Editing a minibinder against an Rv3235 family protein

The binder covered a largely hydrophobic face of the target's beta strands, bordered by loops and helices bearing several arginines. The target was an Rv3235 family protein from an unclassified Rathayibacter, possibly a single domain of it, and the binder was a helical protein of 74 residues.

Target sequence: MITDEVYHHLQKRVVPAARARSLRKRTAQRVPFTVGRVIVTEPRDGVVEGVVLVHHRARSRAVAIRLEGTDARWRATAINVL

Starting binder: MSDAEIRDRLRRLFEENGIDADEYIDRIMASRDPRERLVSVIEGAALLVANTEDLSPEEDAELARRFANIAFSQ

This is the structural model for those sequences.
Amino acid sequence: MITDEVYHHLQKRVVPAARARSLRKRTAQRVPFTVGRVIVTEPRDGVVEGVVLVHHRARSRAVAIRLEGTDARWRATAINVL
Amino acid sequence: MSDAEIRDRLRRLFEENGIDADEYIDRIMASRDPRERLVSVIEGAALLVANTEDLSPEEDAELARRFANIAFSQ
């Protein structure tokens, strides 16, 4: 007999992210979205920043990335989804 | 990290999220200028966020962060 505790523990092992990805594959390979103009700035030498608005259904989000470095090596030092 | 490894990791990340994004990966890998590459990368991150709407904002931010770190690894 499986106890209620063991049963609930096994159910908690269902990974929500894996379920969500499985459902997405079944419904659409690419979900329609509208991307605003990507705005890129170079506020100073060795710093590049980019931002874009993403309109998906009735919701808008911003994706922002900041790069720092030189021509040979660039790294993302800030990544925000608002 | 080699271009081939970067491309493979980017594809795996998109596939884990149920997204076929070979076109965006191709644009990222073709971009040698950091500003050009940033445009391609931020567009790819937008694709990820748009297709993971059932994730929390924090989960989306982490996913976008993983993506960008792979794309700029060297």

All complexes were modeled, so both structures and binding outcomes were predictions, not measurements. Each design was built on the best one so far, called the parent, and compared with it. Edits always refer to binder positions.

The first design was A50R/F72W. Binder A50, in helix 3, lay against target F33, and binder F72, in helix 4, against target L67. The models suggested that this variant may well bind less tightly than the parent. The arginine added target V54 and a hydrogen bond to target H56, and the tryptophan added target W74, but the binder shifted and its E53 stopped packing against H56. The extra bulk may have disturbed the fit, though neither edit was tested alone.

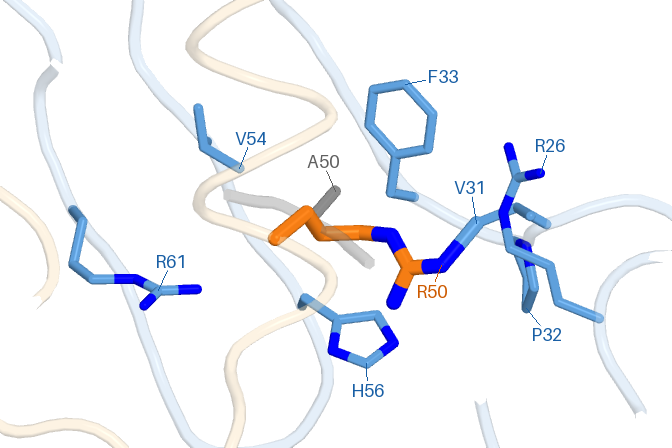
A50R near target F33, V54 and H56, with the old side chain gray, the new one orange and target residues blue. The close-ups each come from a single predicted structure, whose polar contacts are dashed; the text counts only contacts that most of the models share.

D22E/E53P changed helix 2, where D22 had no lasting target contact, and the loop after helix 3, where E53 packed and hydrogen-bonded with target H56 and formed a salt bridge with target R57. The predicted effect was to improve binding, and both edits were carried forward. E22 stayed off the target, while P53 kept only the packing on H56. The binder resettled, bringing its V49 to target V63 and its L55 backbone and P57 to target R61. Better seating of the loop may have outweighed the lost salt bridge, but the two edits were not separated.

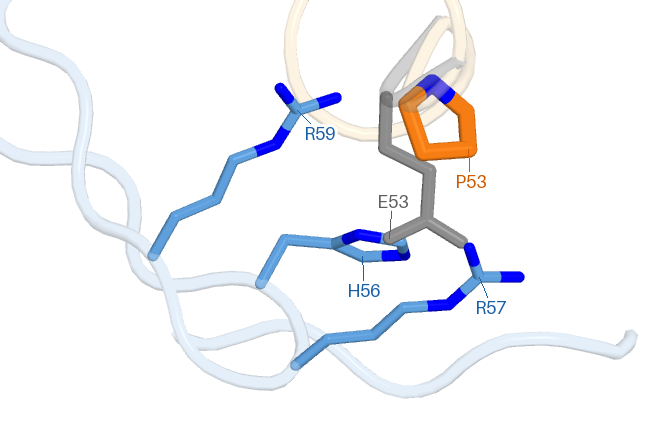
E53P near target H56, R57 and R59, with the old binder laid onto the new pose.

D20S replaced a loop aspartate that formed a salt bridge with target R21. The computed result was about parity with the parent, which was retained. The serine found no stable partner, suggesting that this salt bridge had contributed little, as is common for charge pairs exposed to water.

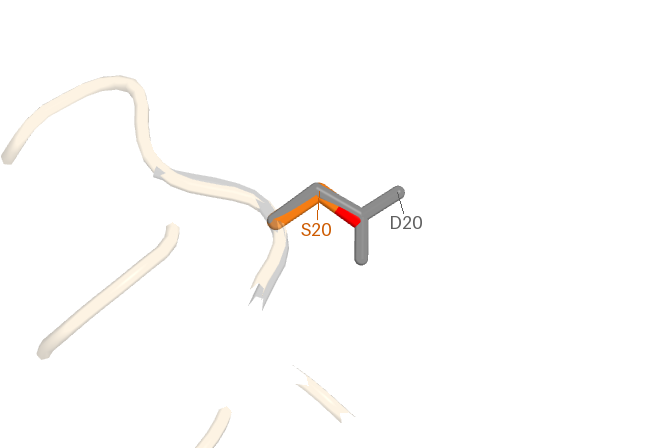
D20S, with the old binder laid onto the new pose and no target residue close enough to draw.

P53A removed the loop proline resting on target H56. The variant looked like neither a better nor a worse binder in the models, and proline stayed. Alanine also reached H56, so the rigid ring seemed unnecessary for this contact.

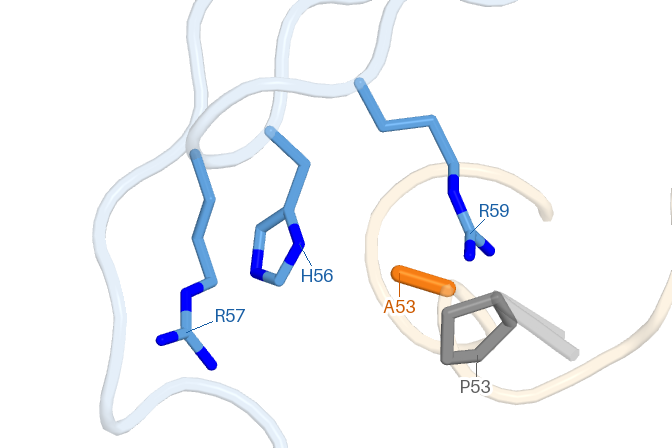
P53A near target H56, R57 and R59.

D60L replaced a helix 4 aspartate that paired with target R61 and touched target V81. The edit was predicted to disfavor complex formation. Leucine packed against both residues but could not form the salt bridge. Binder L55 and P57 also lost target R61, and binder R65 lost its hydrogen bond to the backbone of target I79. The negative charge probably helped hold this whole stretch in place.

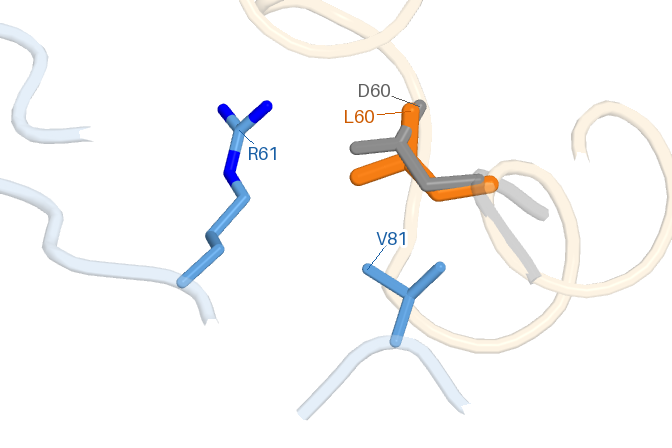
D60L near target R61 and V81, with the old binder laid onto the new pose.

A61L enlarged the next residue of helix 4, which sat against target V81. It left the binder about as sticky as the parent in the prediction and was not kept. The leucine added target N80, as did binder R65 through a hydrogen bond, while binder V49 lost target V63 and binder L55 and P57 lost target R61. Gains and losses apparently canceled.

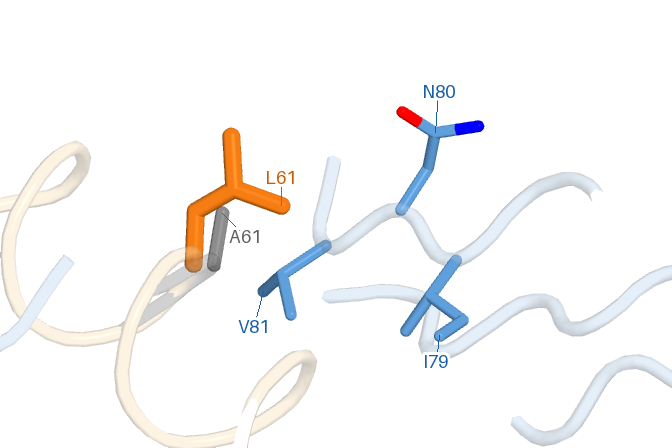
A61L near target I79, N80 and V81, with the old binder laid onto the new pose.

I42L altered a helix 3 residue that packed against target V38, G50, V52 and I65. Taken alone, this edit was expected to tighten binding, and the design became the parent. Leucine kept those contacts and reached target V51 and V63, which isoleucine had touched in the starting pose but no longer did. Binder L38 also gained target V40, and binder A46 gained target V52. Leucine branches farther from the backbone, which may have suited the shallow hydrophobic floor around the target's glycine.

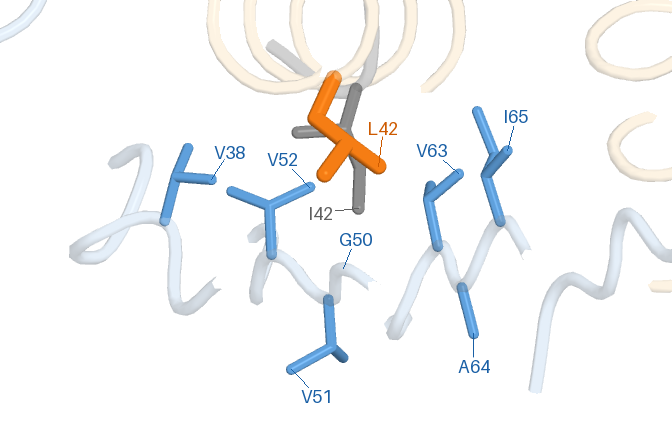
I42L near target V38, G50, V51, V52, V63 and I65.

In A45L/D60E, the original alanine in helix 3 only grazed target V63, and the aspartate engaged target R61 and V81. The pair did essentially nothing to predicted binding and was set aside. L45 packed against V63 and E60 preserved the salt bridge, while binder L38 gained target G50 and binder A61 lost target V81. Either acid seemed workable at position 60, although opposing effects of the two edits could not be excluded.

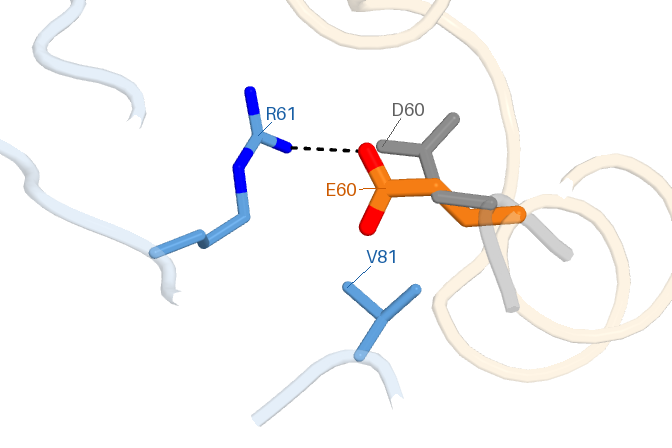
D60E near target R61 and V81, with the old binder laid onto the new pose.

V39L/A68S changed a helix 3 valine touching target V38 and a helix 4 alanine touching target I79. The computed result was a large loss relative to the parent. L39 only brushed target V38 and V40, and S68 only brushed target A76. The binder moved and made some new contacts, but its P34, R35 and L38 lost their packing on target W74, V48 and V40, respectively. A longer side chain at one snug site, a hydroxyl at another, or both may have unseated the helices.

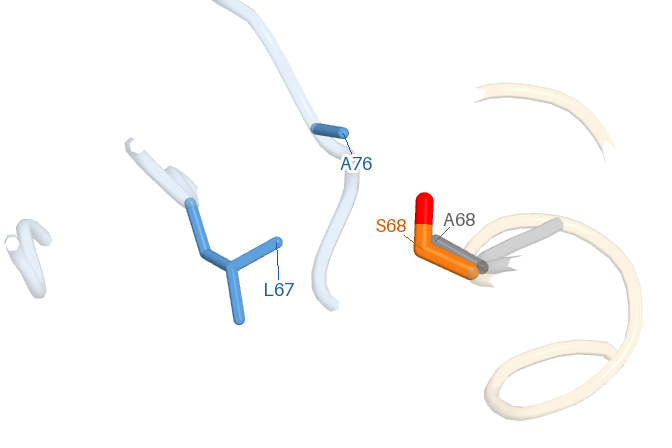
A68S near target L67 and A76, with the old binder laid onto the new pose.

P57L replaced the proline near the start of helix 4, which lay against target R61. The variant looked like a better binder in the models and became the parent. Leucine kept R61 and extended to target V81 and L82. In the adjusted pose, binder A50 made a backbone hydrogen bond to target H56, and binder F72 gained target I65 and A76. The longer side chain likely covered a hydrophobic patch at the target's C-terminus that proline could not reach.

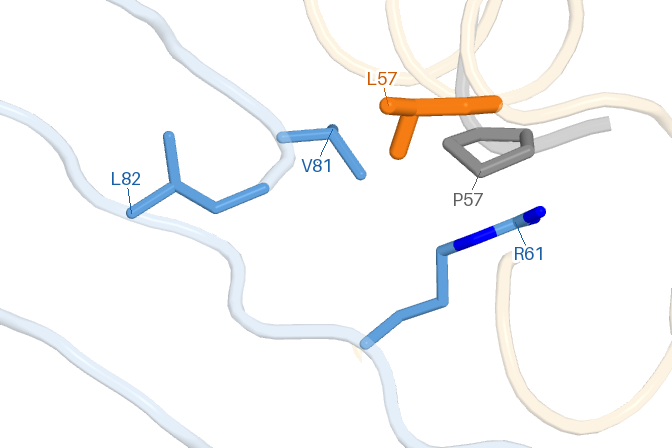
P57L near target R61, V81 and L82, with the old binder laid onto the new pose.

L47S/D60Q changed a helix 3 leucine with no persistent target contact and the aspartate that now formed salt bridges with target R59 and R61. Together the edits were predicted to disfavor complex formation. S47 remained off the target, and Q60 offered only a hydrogen bond to R61. Binder A50 and P53 lost contacts with target H56, and binder L55 lost its backbone bond to R61. Removing the charge was a plausible cause, consistent with D60L, but the serine could also have weakened the binder's own packing.

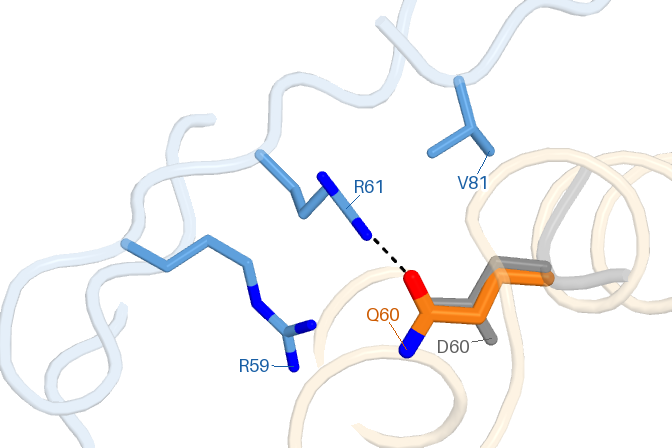
D60Q near target R59, R61 and V81.

R37F/R65Y replaced a helix 3 arginine with no regular target partner and a helix 4 arginine that packed against target I79 and hydrogen-bonded to its backbone. The pair made the binder less sticky in the prediction. F37 stayed clear of the target, while Y65 packed against target L10 and I79 without the hydrogen bond, and binder R35 lost target V48. Aromatic packing may have been a poor trade for that bond, though R37F could have contributed.

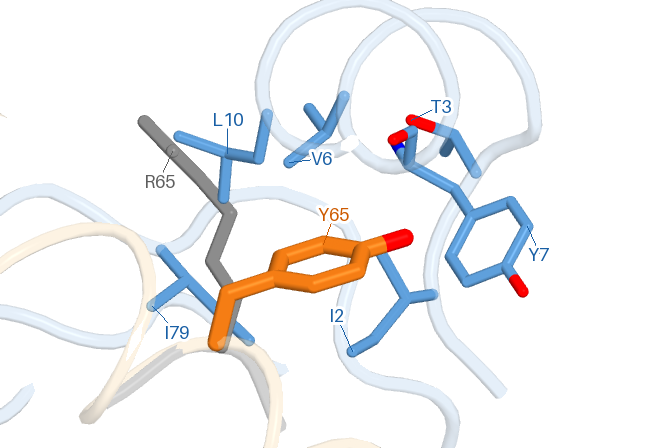
R65Y near target Y7, L10 and I79, with the old binder laid onto the new pose.

N51A shortened a helix 3 residue that made a backbone hydrogen bond with target R21. The models suggested that the variant may well bind as tightly as the parent, which was kept. Alanine only skimmed target V14, while binder V49 lost target R61 and binder F72 lost target I65. The contacts did not explain why these losses cost so little.

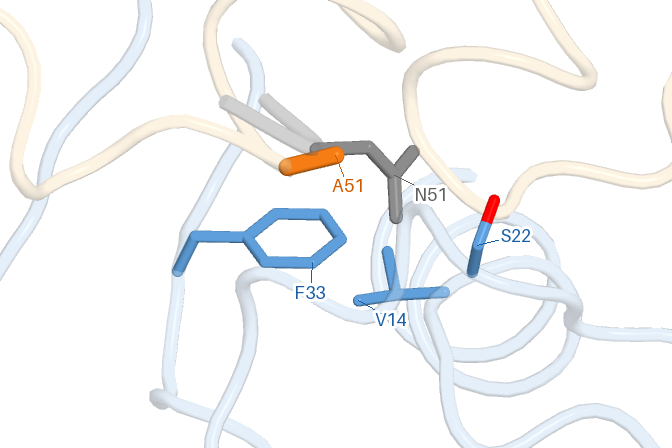
N51A near target V14, S22 and F33.

D60F put an aromatic ring in place of the aspartate between target R59 and R61. It sharply reduced predicted binding. The ring packed against target V63 and V81, but the salt bridges vanished, binder A46 left target V52, and binder A50 and P53 lost backbone bonds to target H56 and R59. As with leucine, hydrophobic contact apparently could not replace the charge, and the ring's bulk may have added to the disruption.

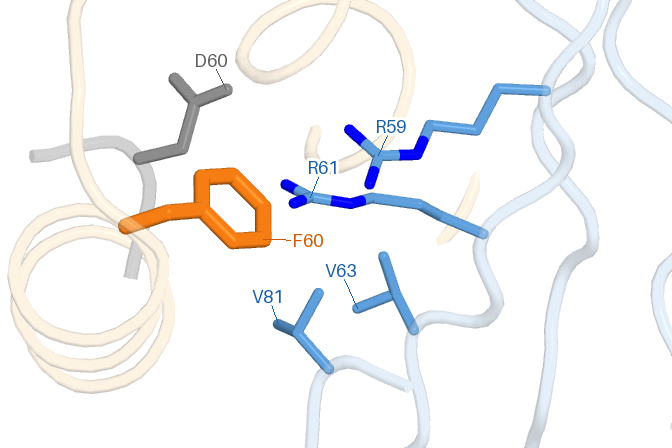
D60F near target R59, R61, V63 and V81.

R65M exchanged the arginine that packed against and hydrogen-bonded to target I79. The computed result was a large loss against the parent. Methionine retained the packing but had no donor for the backbone bond. Binder V49, L55 and F72 also lost target V54, R61 and I65, respectively. This single edit suggested that the arginine's polar tip helped position the binder well beyond its own site.

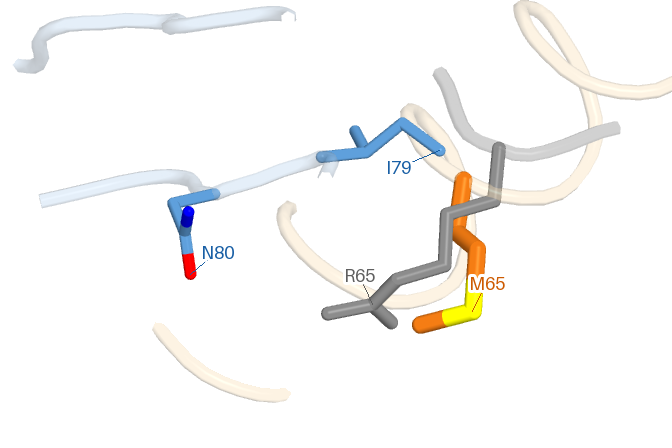
R65M near target I79 and N80.

L42V/P53E changed the central leucine, which spanned target V38, G50, V51, V52, V63 and I65, and the proline, which touched target H56 and made a backbone bond with target R59. The variant looked like a far worse binder in the models. Valine no longer reached V51 or V63, while glutamate kept the proline's contacts. Binder A46, V49 and L55 lost target V52, V54 and R61, despite gains at target V38 and W74. An underfilled center was a likely cause, but glutamate had also been present in the weaker starting design and could share responsibility.

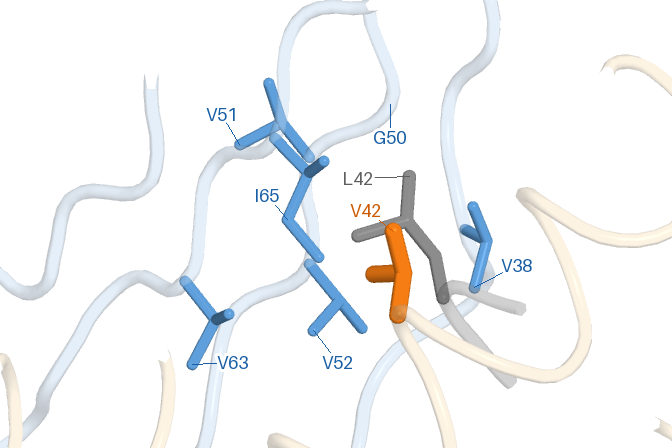
L42V near target V38, G50, V51, V52, V63 and I65.

R65Q placed a shorter, neutral polar residue where arginine gripped target I79. It was predicted to disfavor complex formation. Glutamine packed against I79 but did not bond to its backbone. Binder V49 gained a backbone bond to target R59, while binder A50 lost its bond to target H56 and binder F72 lost target I65. Polarity alone seemed insufficient without arginine's reach or charge.

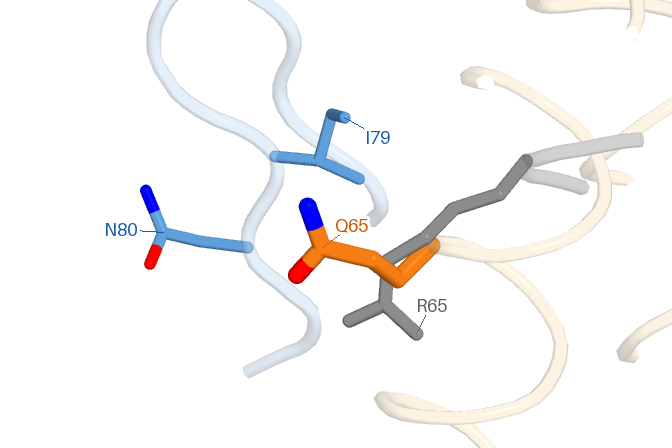
R65Q near target I79 and N80.

The best design overall carried D22E/I42L/E53P/P57L. It was predicted to bind far better than the starting binder, with a confidently modeled interface.

Final binder: MSDAEIRDRLRRLFEENGIDAEEYIDRIMASRDPRERLVSVLEGAALLVANTPDLSLEEDAELARRFANIAFSQ

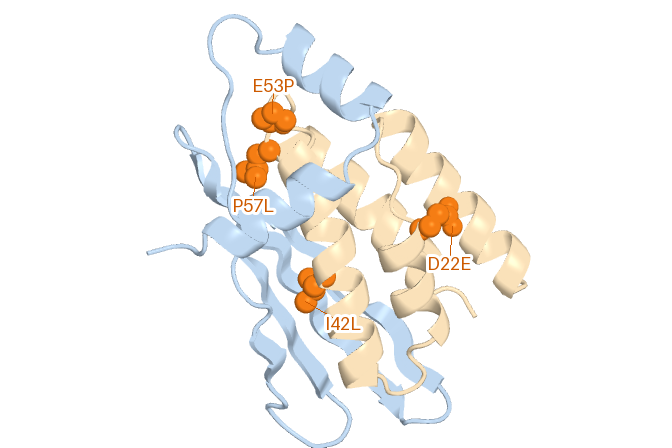
The final complex, with the target pale blue, the binder pale orange and side chains that differ from the start as orange spheres.

The predictions favored a hydrophobic center with specific polar anchors around it. Leucine at binder position 42 suited the floor around target G50, V52 and V63, and leucine at 57 suited target V81 and L82. Binder L38 and F72 covered target I65 and L67, while binder P34 and R35 met target W74 and E42. The favored anchors were an acid at binder 60, facing target R59 and R61, and arginine at binder 65, bonding to the backbone of target I79. Proline or alanine served at binder 53, and positions 20, 51 and 61 tolerated the edits tried.

The models argued against neutral or hydrophobic replacements at binder 60 and 65, even when these added packing. On evidence from paired edits only, they also favored keeping binder V39, A50, A68 and F72 and not shrinking L42. Added bulk was not reliably rewarded, and it often came with lost contacts elsewhere along the interface.